Mutating a Minibinder Against a Bacterial NYN Domain

The target was an NYN domain-containing protein from candidate-phyla bacteria. All structures and binding outcomes described here were computed, and none was measured in an assay.

Target sequence: MNAPAPKNIAYIDGANLHKSISALGWKLDYRVFRRWLEQKYGVEAVYIFIGLIPAQRSLYLRLQEYGYVLVYKEVTYDGEGRVKGNCDADLVLKVTQDYYEGRIAQAILVASDGDYSSLVAFLKEKRVFRTLLSPSNNCSFLLRKLNIPIVYLNMLRGKLEKKNP

Starting design: DEIEELLVEFIRAMISNGLPAELIVVLVKAVLKRVENSKDNPEEAVEAVRRFIRRVRRIAEKMRRQRRRFRRRERD

A model of the two together, with the target as the first chain:
Amino acid sequence: MNAPAPKNIAYIDGANLHKSISALGWKLDYRVFRRWLEQKYGVEAVYIFIGLIPAQRSLYLRLQEYGYVLVYKEVTYDGEGRVKGNCDADLVLKVTQDYYEGRIAQAILVASDGDYSSLVAFLKEKRVFRTLLSPSNNCSFLLRKLNIPIVYLNMLRGKLEKKNP
Amino acid sequence: DEIEELLVEFIRAMISNGLPAELIVVLVKAVLKRVENSKDNPEEAVEAVRRFIRRVRRIAEKMRRQRRRFRRRERD
Repeated sequence: MNAPAPKNIAYIDGANLHKSISALGWKLDYRVFRRWLEQKYGVEAVYIFIGLIPAQRSLYLRLQEYGYVLVYKEVTYDGEGRVKGNCDADLVLKVTQDYYEGRIAQAILVASDGDYSSLVAFLKEKRVFRTLLSPSNNCSFLLRKLNIPIVYLNMLRGKLEKKNP
Repeated sequence: DEIEELLVEFIRAMISNGLPAELIVVLVKAVLKRVENSKDNPEEAVEAVRRFIRRVRRIAEKMRRQRRRFRRRERD
């Protein structure tokens, strides 16, 4: 039998996480966060969906060292060279694929965008949704109305904040 | 236009392979935003949608395999 046992898996919208925590005025310690996910939720795999930006190469290497699986997506720029956010189809497709391959025991989603509400509803209906970790204090109403566990990362600042370089 | 034809193909692939409506909705929203954000780089949008179509077809194959296994077990 070569099929792996289902795992608790975290799926991270990297742009949403970074932008939201930065807007709250602190920096996430990604090493501590990876460990906390394992300790709190028994997470065995963590996928982080990030745009490929060459200037951030050292960050990507550290994330891999910490135990994140990086899933790179195409990054689009506006006419001013700024990175445009987009709803992460790669995240949704990966979750969908993992579900139908029987890989998910419990899923954790790290995002606050209401466009994920149908994905979360699907996972809840299939009884494989564990919790939403919201980077934003203003988590979308579309997510809140699903009657799911929601943990706001800002309330964990004391545990998860990068202390000193 | 090529993007519109690919978007129709993407939606048709999801519907014809029986993806649940909840997943179709979120994927359509995500792909439409990706296309809108890529107006200045249409080749990137085309490649992204083609890749998403391929991903959906692979998922559909896994879904069909699960349905065949489930039906055989019910007969037993």

The 76-residue binder lay against the target with its second and third helices. Its L23, V26, L27, A30 and F52 covered a hydrophobic patch formed by target A89, V92, L93 and F122, while I59, M63 and Q66 met target Y100. Binder K33 formed a salt bridge with target D115, as did R51 and R55 with target D90.

Each variant was built on the best design so far, called the working design, and compared with it. Below, residues belong to the binder unless marked as the target's.

1. Once R55Y was made, the binder was predicted to grip the target more loosely. In helix 3, the arginine had paired with target D90. Tyrosine hydrogen-bonded to target T96 and the L93 backbone, but the salt bridge disappeared and the binder shifted, pulling V26 off target V92. The new bonds apparently did not compensate.

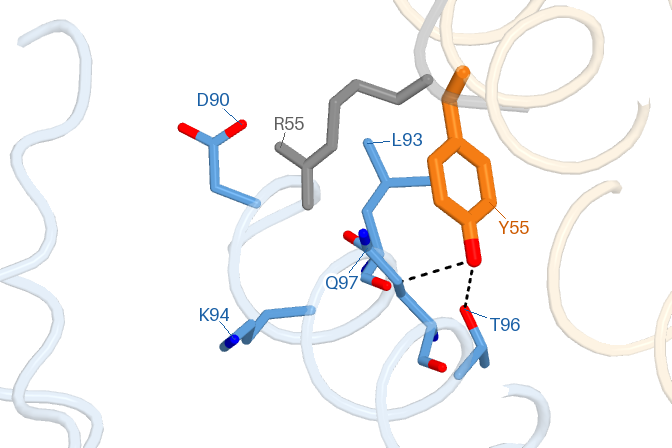
R55Y near target D90, L93, T96 and Q97, with the old side chain gray, the new one orange and target residues blue. The close-ups each come from a single predicted structure, whose polar contacts are dashed; some don't hold up in repeat predictions, and the text doesn't count them.

2. L23V probably weakened binding, according to the prediction. Valine kept this helix 2 position against target F122 and added target T96, so the contacts alone did not explain the decline. A shorter, β-branched side chain may fit less snugly.

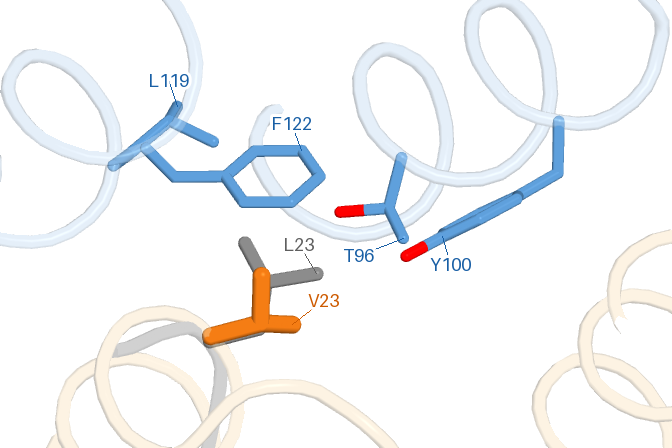
L23V beside target T96 and F122.

3. The K33I variant was expected to bind far more weakly. Isoleucine could not replace the lysine's salt bridge from helix 2 to target D115, and the binder could no longer be placed reliably. A hydrophobic group presumably suited this acidic site poorly.

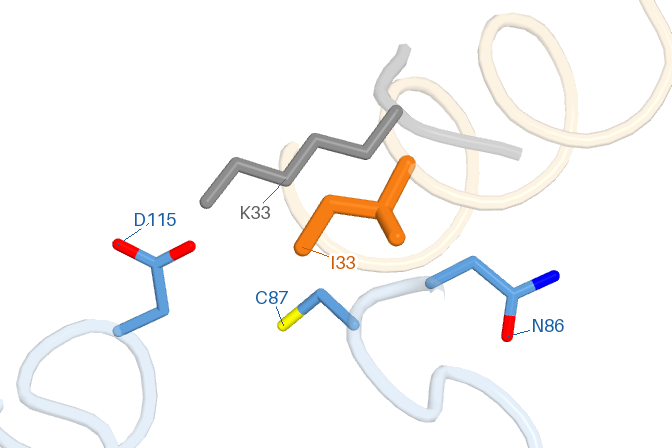
K33I, overlaid on the working design's pose, near target N86, C87 and D115.

4. Modelling indicated that K33I/N37Y greatly weakened the interface. N37, in helix 2, had hydrogen-bonded to target T76 through a backbone contact and rested against target K84. No dependable pose emerged, so tyrosine offered no evident rescue of K33I.

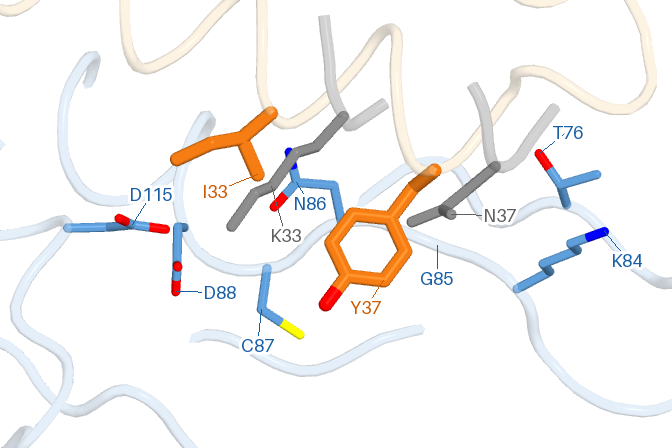
K33I/N37Y among target T76, K84, N86 and D115.

5. Following P20T/L27Q, the complex was computed to be much less stable. The loop residue P20 had touched target F122, and L27 in helix 2 had covered target V92 and L93. The pose became uncertain. Either loosening the loop or placing a polar amide on the hydrophobic patch could have been responsible.

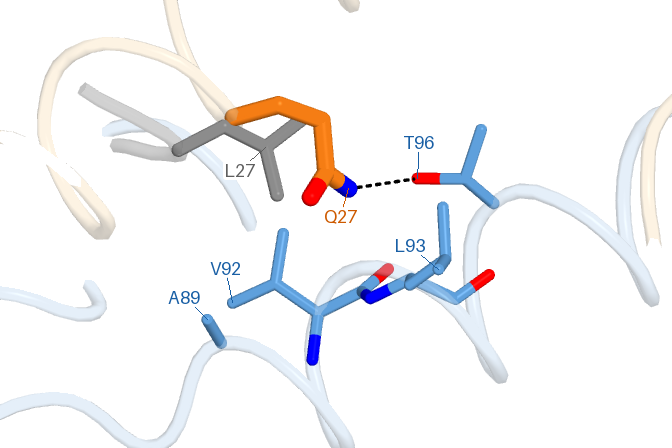
L27Q facing target A89, V92 and L93.

6. With E36G/Q66N, the predicted grip was far looser. E36 had only grazed target K84, whereas Q66 had lain against target Y100 and hydrogen-bonded to its backbone. No reliable pose was found. Glycine may have destabilized helix 2, or the shorter asparagine may have fallen short of its partner.

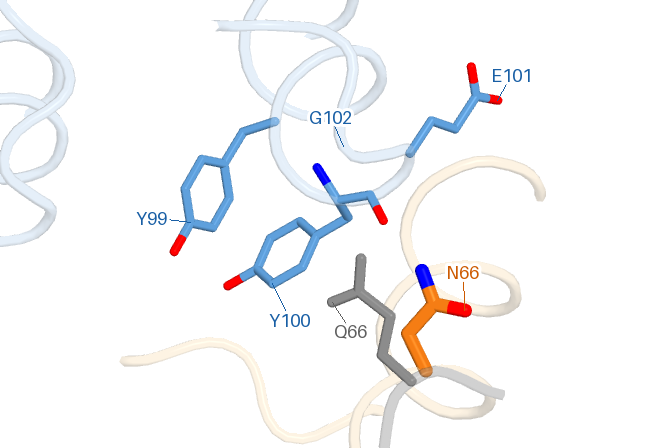
Q66N, overlaid on the working design's pose, near target Y100 and E101.

7. L27M/R34Q probably left the binder holding less tightly in the model. Methionine retained target V92 and L93 and also reached target T96, while glutamine gave up the arginine's faint contact with target E74. Greater flexibility at 27 or the lost charge at 34 might have outweighed the added contact.

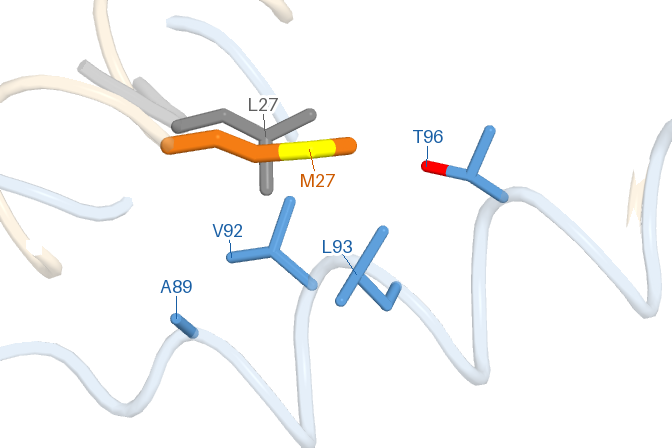
L27M against target V92, L93 and T96.

8. The A30Q variant was predicted to show much weaker binding. The alanine's methyl group had fitted between helix 2 and target C87 and A89. With glutamine the placement became unreliable, suggesting too little room for a long polar side chain.

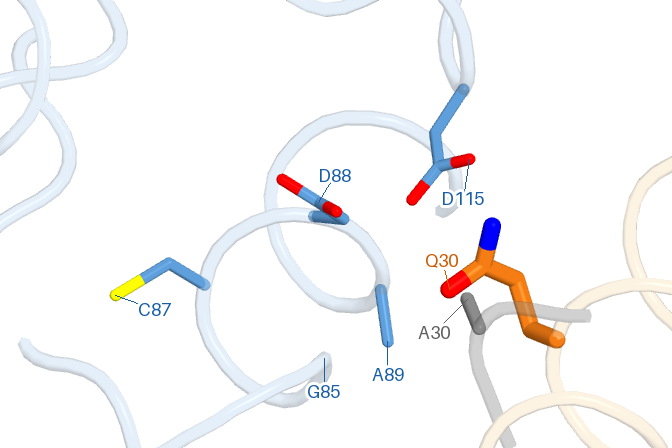
A30Q beside target C87 and A89.

9. The model indicated that K29Q/K33R strengthened the interface. Position 29, in helix 2, only brushed target D115 before and after. Arginine at 33 bridged to both target D113 and D115, where lysine had reached only D115, and V25 gained contact with target S118. The broad guanidinium group plausibly suited the paired aspartates, although the two mutations shared the credit. This variant became the working design.

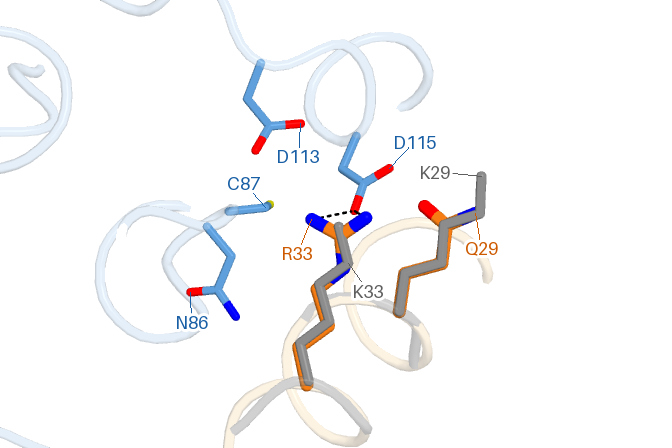
K29Q/K33R near target D113 and D115.

10. Following R33K/V56L, the modelled complex was far less stable. Lysine kept target D115 but lost D113, and V25 left target S118. In helix 3, V56 had lightly touched target L93, whereas leucine made no lasting target contact. The lost bridge or disturbed packing within the binder could have contributed.

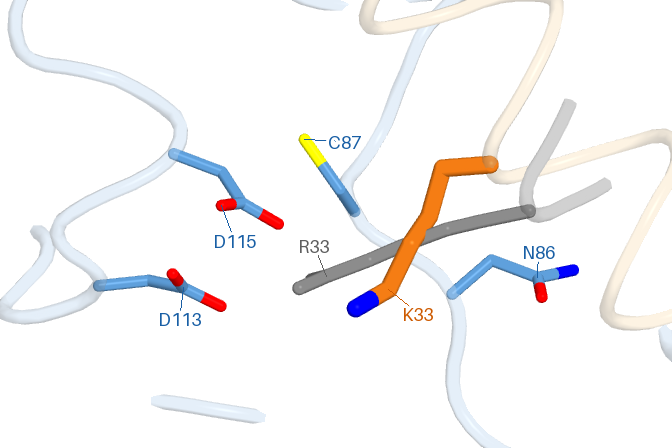
R33K near target D113 and D115.

11. Once L19M/V26A was introduced, the binder was expected to hold far more loosely. Loop position 19 had no consistent target contact in either form. V26 had packed against target V92 and L119; alanine touched target S118 and L119 but lost V92. R51 also parted from target D90. The smaller side chain may have underfilled the hydrophobic patch, though its effect was not isolated.

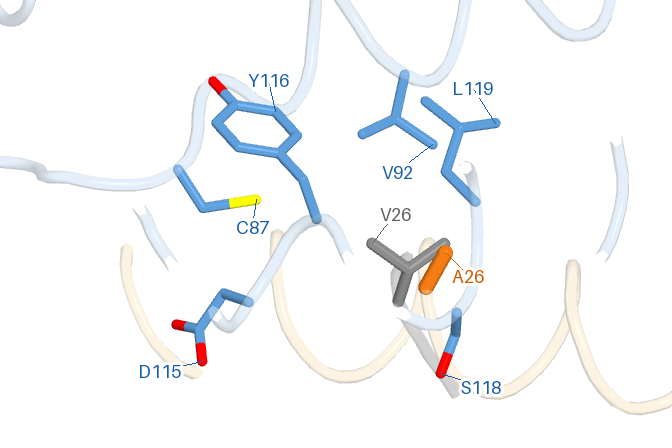
V26A among target V92, S118 and L119.

12. E22P probably left the binder much more weakly attached, by the prediction. The glutamate had rested on target S118 near the start of helix 2. Proline, which restricts the backbone and lacks an amide hydrogen, may have distorted that region, and no trustworthy pose remained.

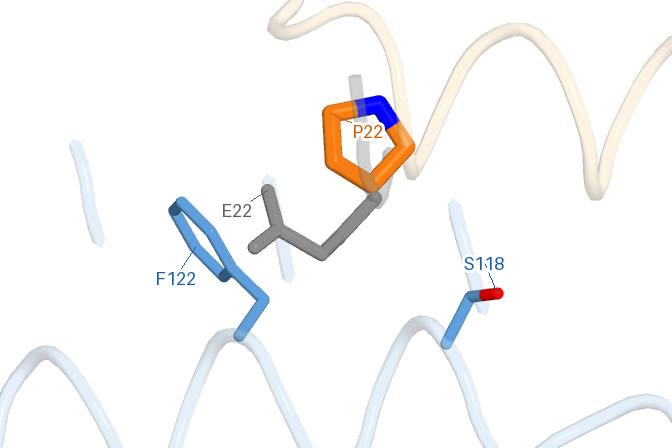
E22P near target S118 and F122.

13. The R34T/D40P variant was computed to bind far more weakly. Threonine exchanged the arginine's glancing contacts, including acidic target E74 and D90, for a hydrogen bond to target N86. The loop proline just reached target K84, where aspartate had made no stable contact. The binder shifted, and E22 and V25 left target S118. Lost charge or a stiffened loop might have caused the movement.

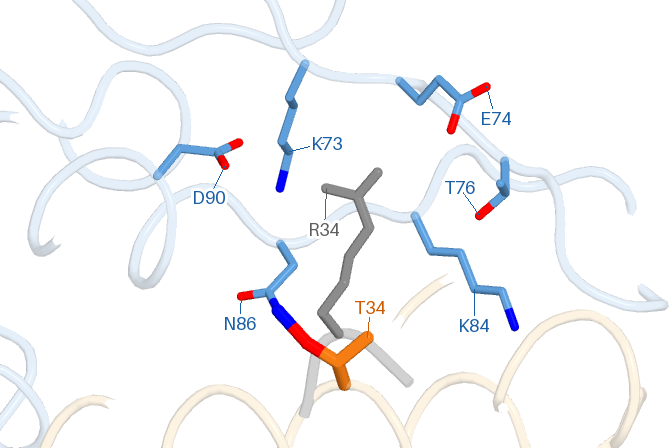
R34T near target E74, N86 and D90.

14. Modelling indicated that K62A strengthened the interface. In helix 3, lysine had lain against target Y100 and E101; alanine kept only Y100. I59 gained target L93, and R55 traded its bridge to target D90 for a hydrogen bond to target Q97, while V25 and V26 lost target S118 and L119, respectively. These mixed changes gave no clear explanation, though a small, helix-favoring residue may have let the helix settle better. K62A joined the working design.

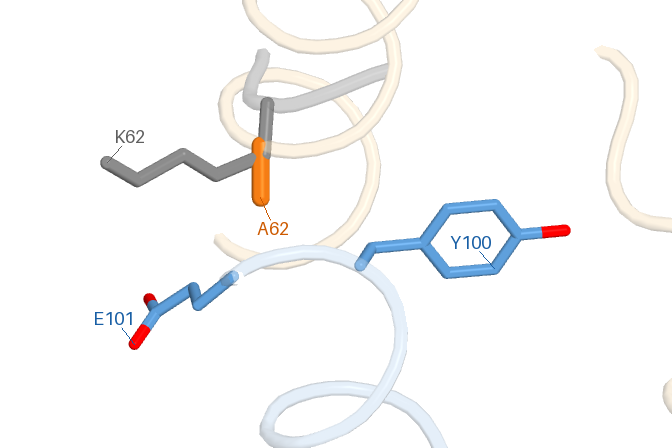
K62A beside target Y100 and E101.

15. Following L23V/I59A, the complex was predicted to be much less stable. Position 23 kept target T96 but lost F122. I59 had spanned target L93, T96 and Q97, whereas alanine scarcely reached L93. The binder moved, separating A30 from target C87 and A89, and R51 from target D90. Shrinking two hydrophobic side chains likely removed support from both helices.

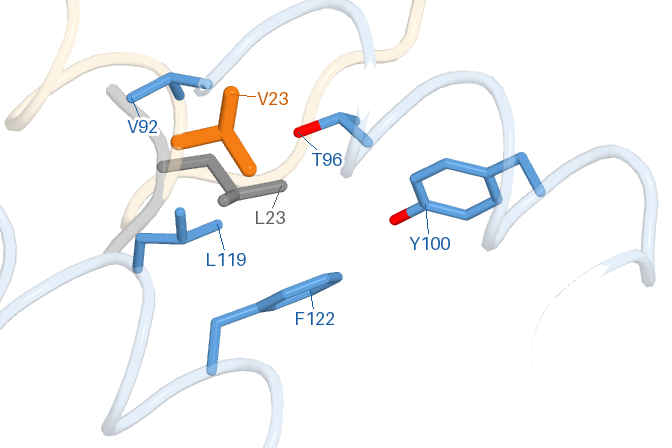
L23V near target T96 and F122.

16. With L19M/R58Y, the expected grip was far looser. Position 19 still had no regular target partner, and tyrosine at 58 in helix 3 skimmed target Q97 just as arginine had. The contacts did not account for the loss.

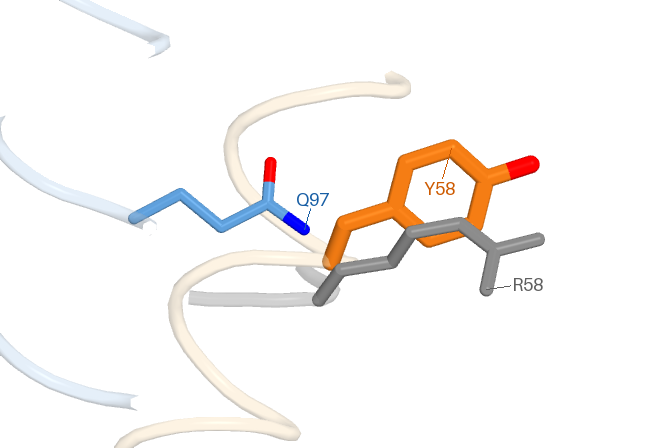
R58Y beside target Q97.

17. R33K probably left the binder holding about as tightly, according to the model. In this background, both residues packed against target N86 and bridged to target D115. Positive charge therefore seemed to matter more than which residue supplied it, casting suspicion on V56L in variant 10, although that variant lacked K62A. The working design retained arginine.

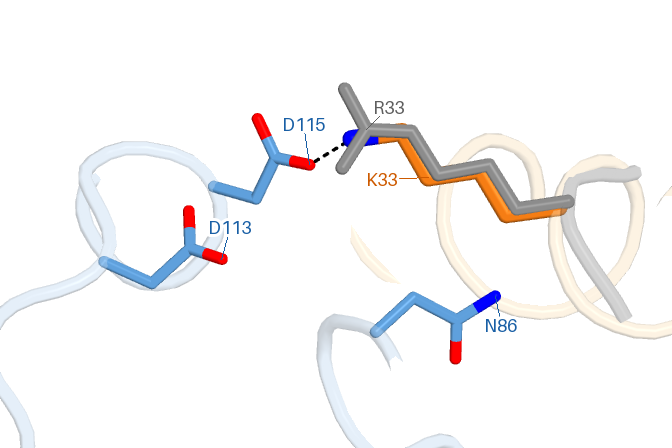
R33K near target N86 and D115.

The best design overall carried K29Q/K33R/K62A. It had a confidently modelled interface and was predicted to bind far better than the starting design.

Final design: DEIEELLVEFIRAMISNGLPAELIVVLVQAVLRRVENSKDNPEEAVEAVRRFIRRVRRIAEAMRRQRRRFRRRERD

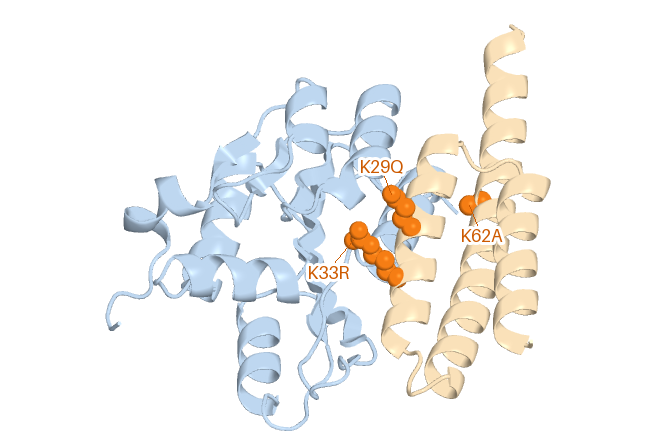
The final complex, with the target pale blue, the binder pale orange and side chains that differ from the start as orange spheres.

For this target, the predictions favored a hydrophobic center with positive charge at its edge. Binder L23, V26, L27, F52 and I59 covered target A89, V92, L93, T96 and F122, and every variant that shrank one of them or made it polar fared worse, though often alongside a second mutation. Position 30 favored a small side chain against target C87 and A89. Alanine was also preferred to lysine at 62, where it joined M63 and Q66 against target Y100.

At the edge, the predictions favored arginine or lysine at 33, facing target D115. In the final model, R34 and R51 paired with target E74, R51 also with target D90, and R55 hydrogen-bonded to target Q97. The clearest mutations to avoid were valine at 23, tyrosine at 55 and, above all, proline at 22, glutamine at 30 and isoleucine at 33.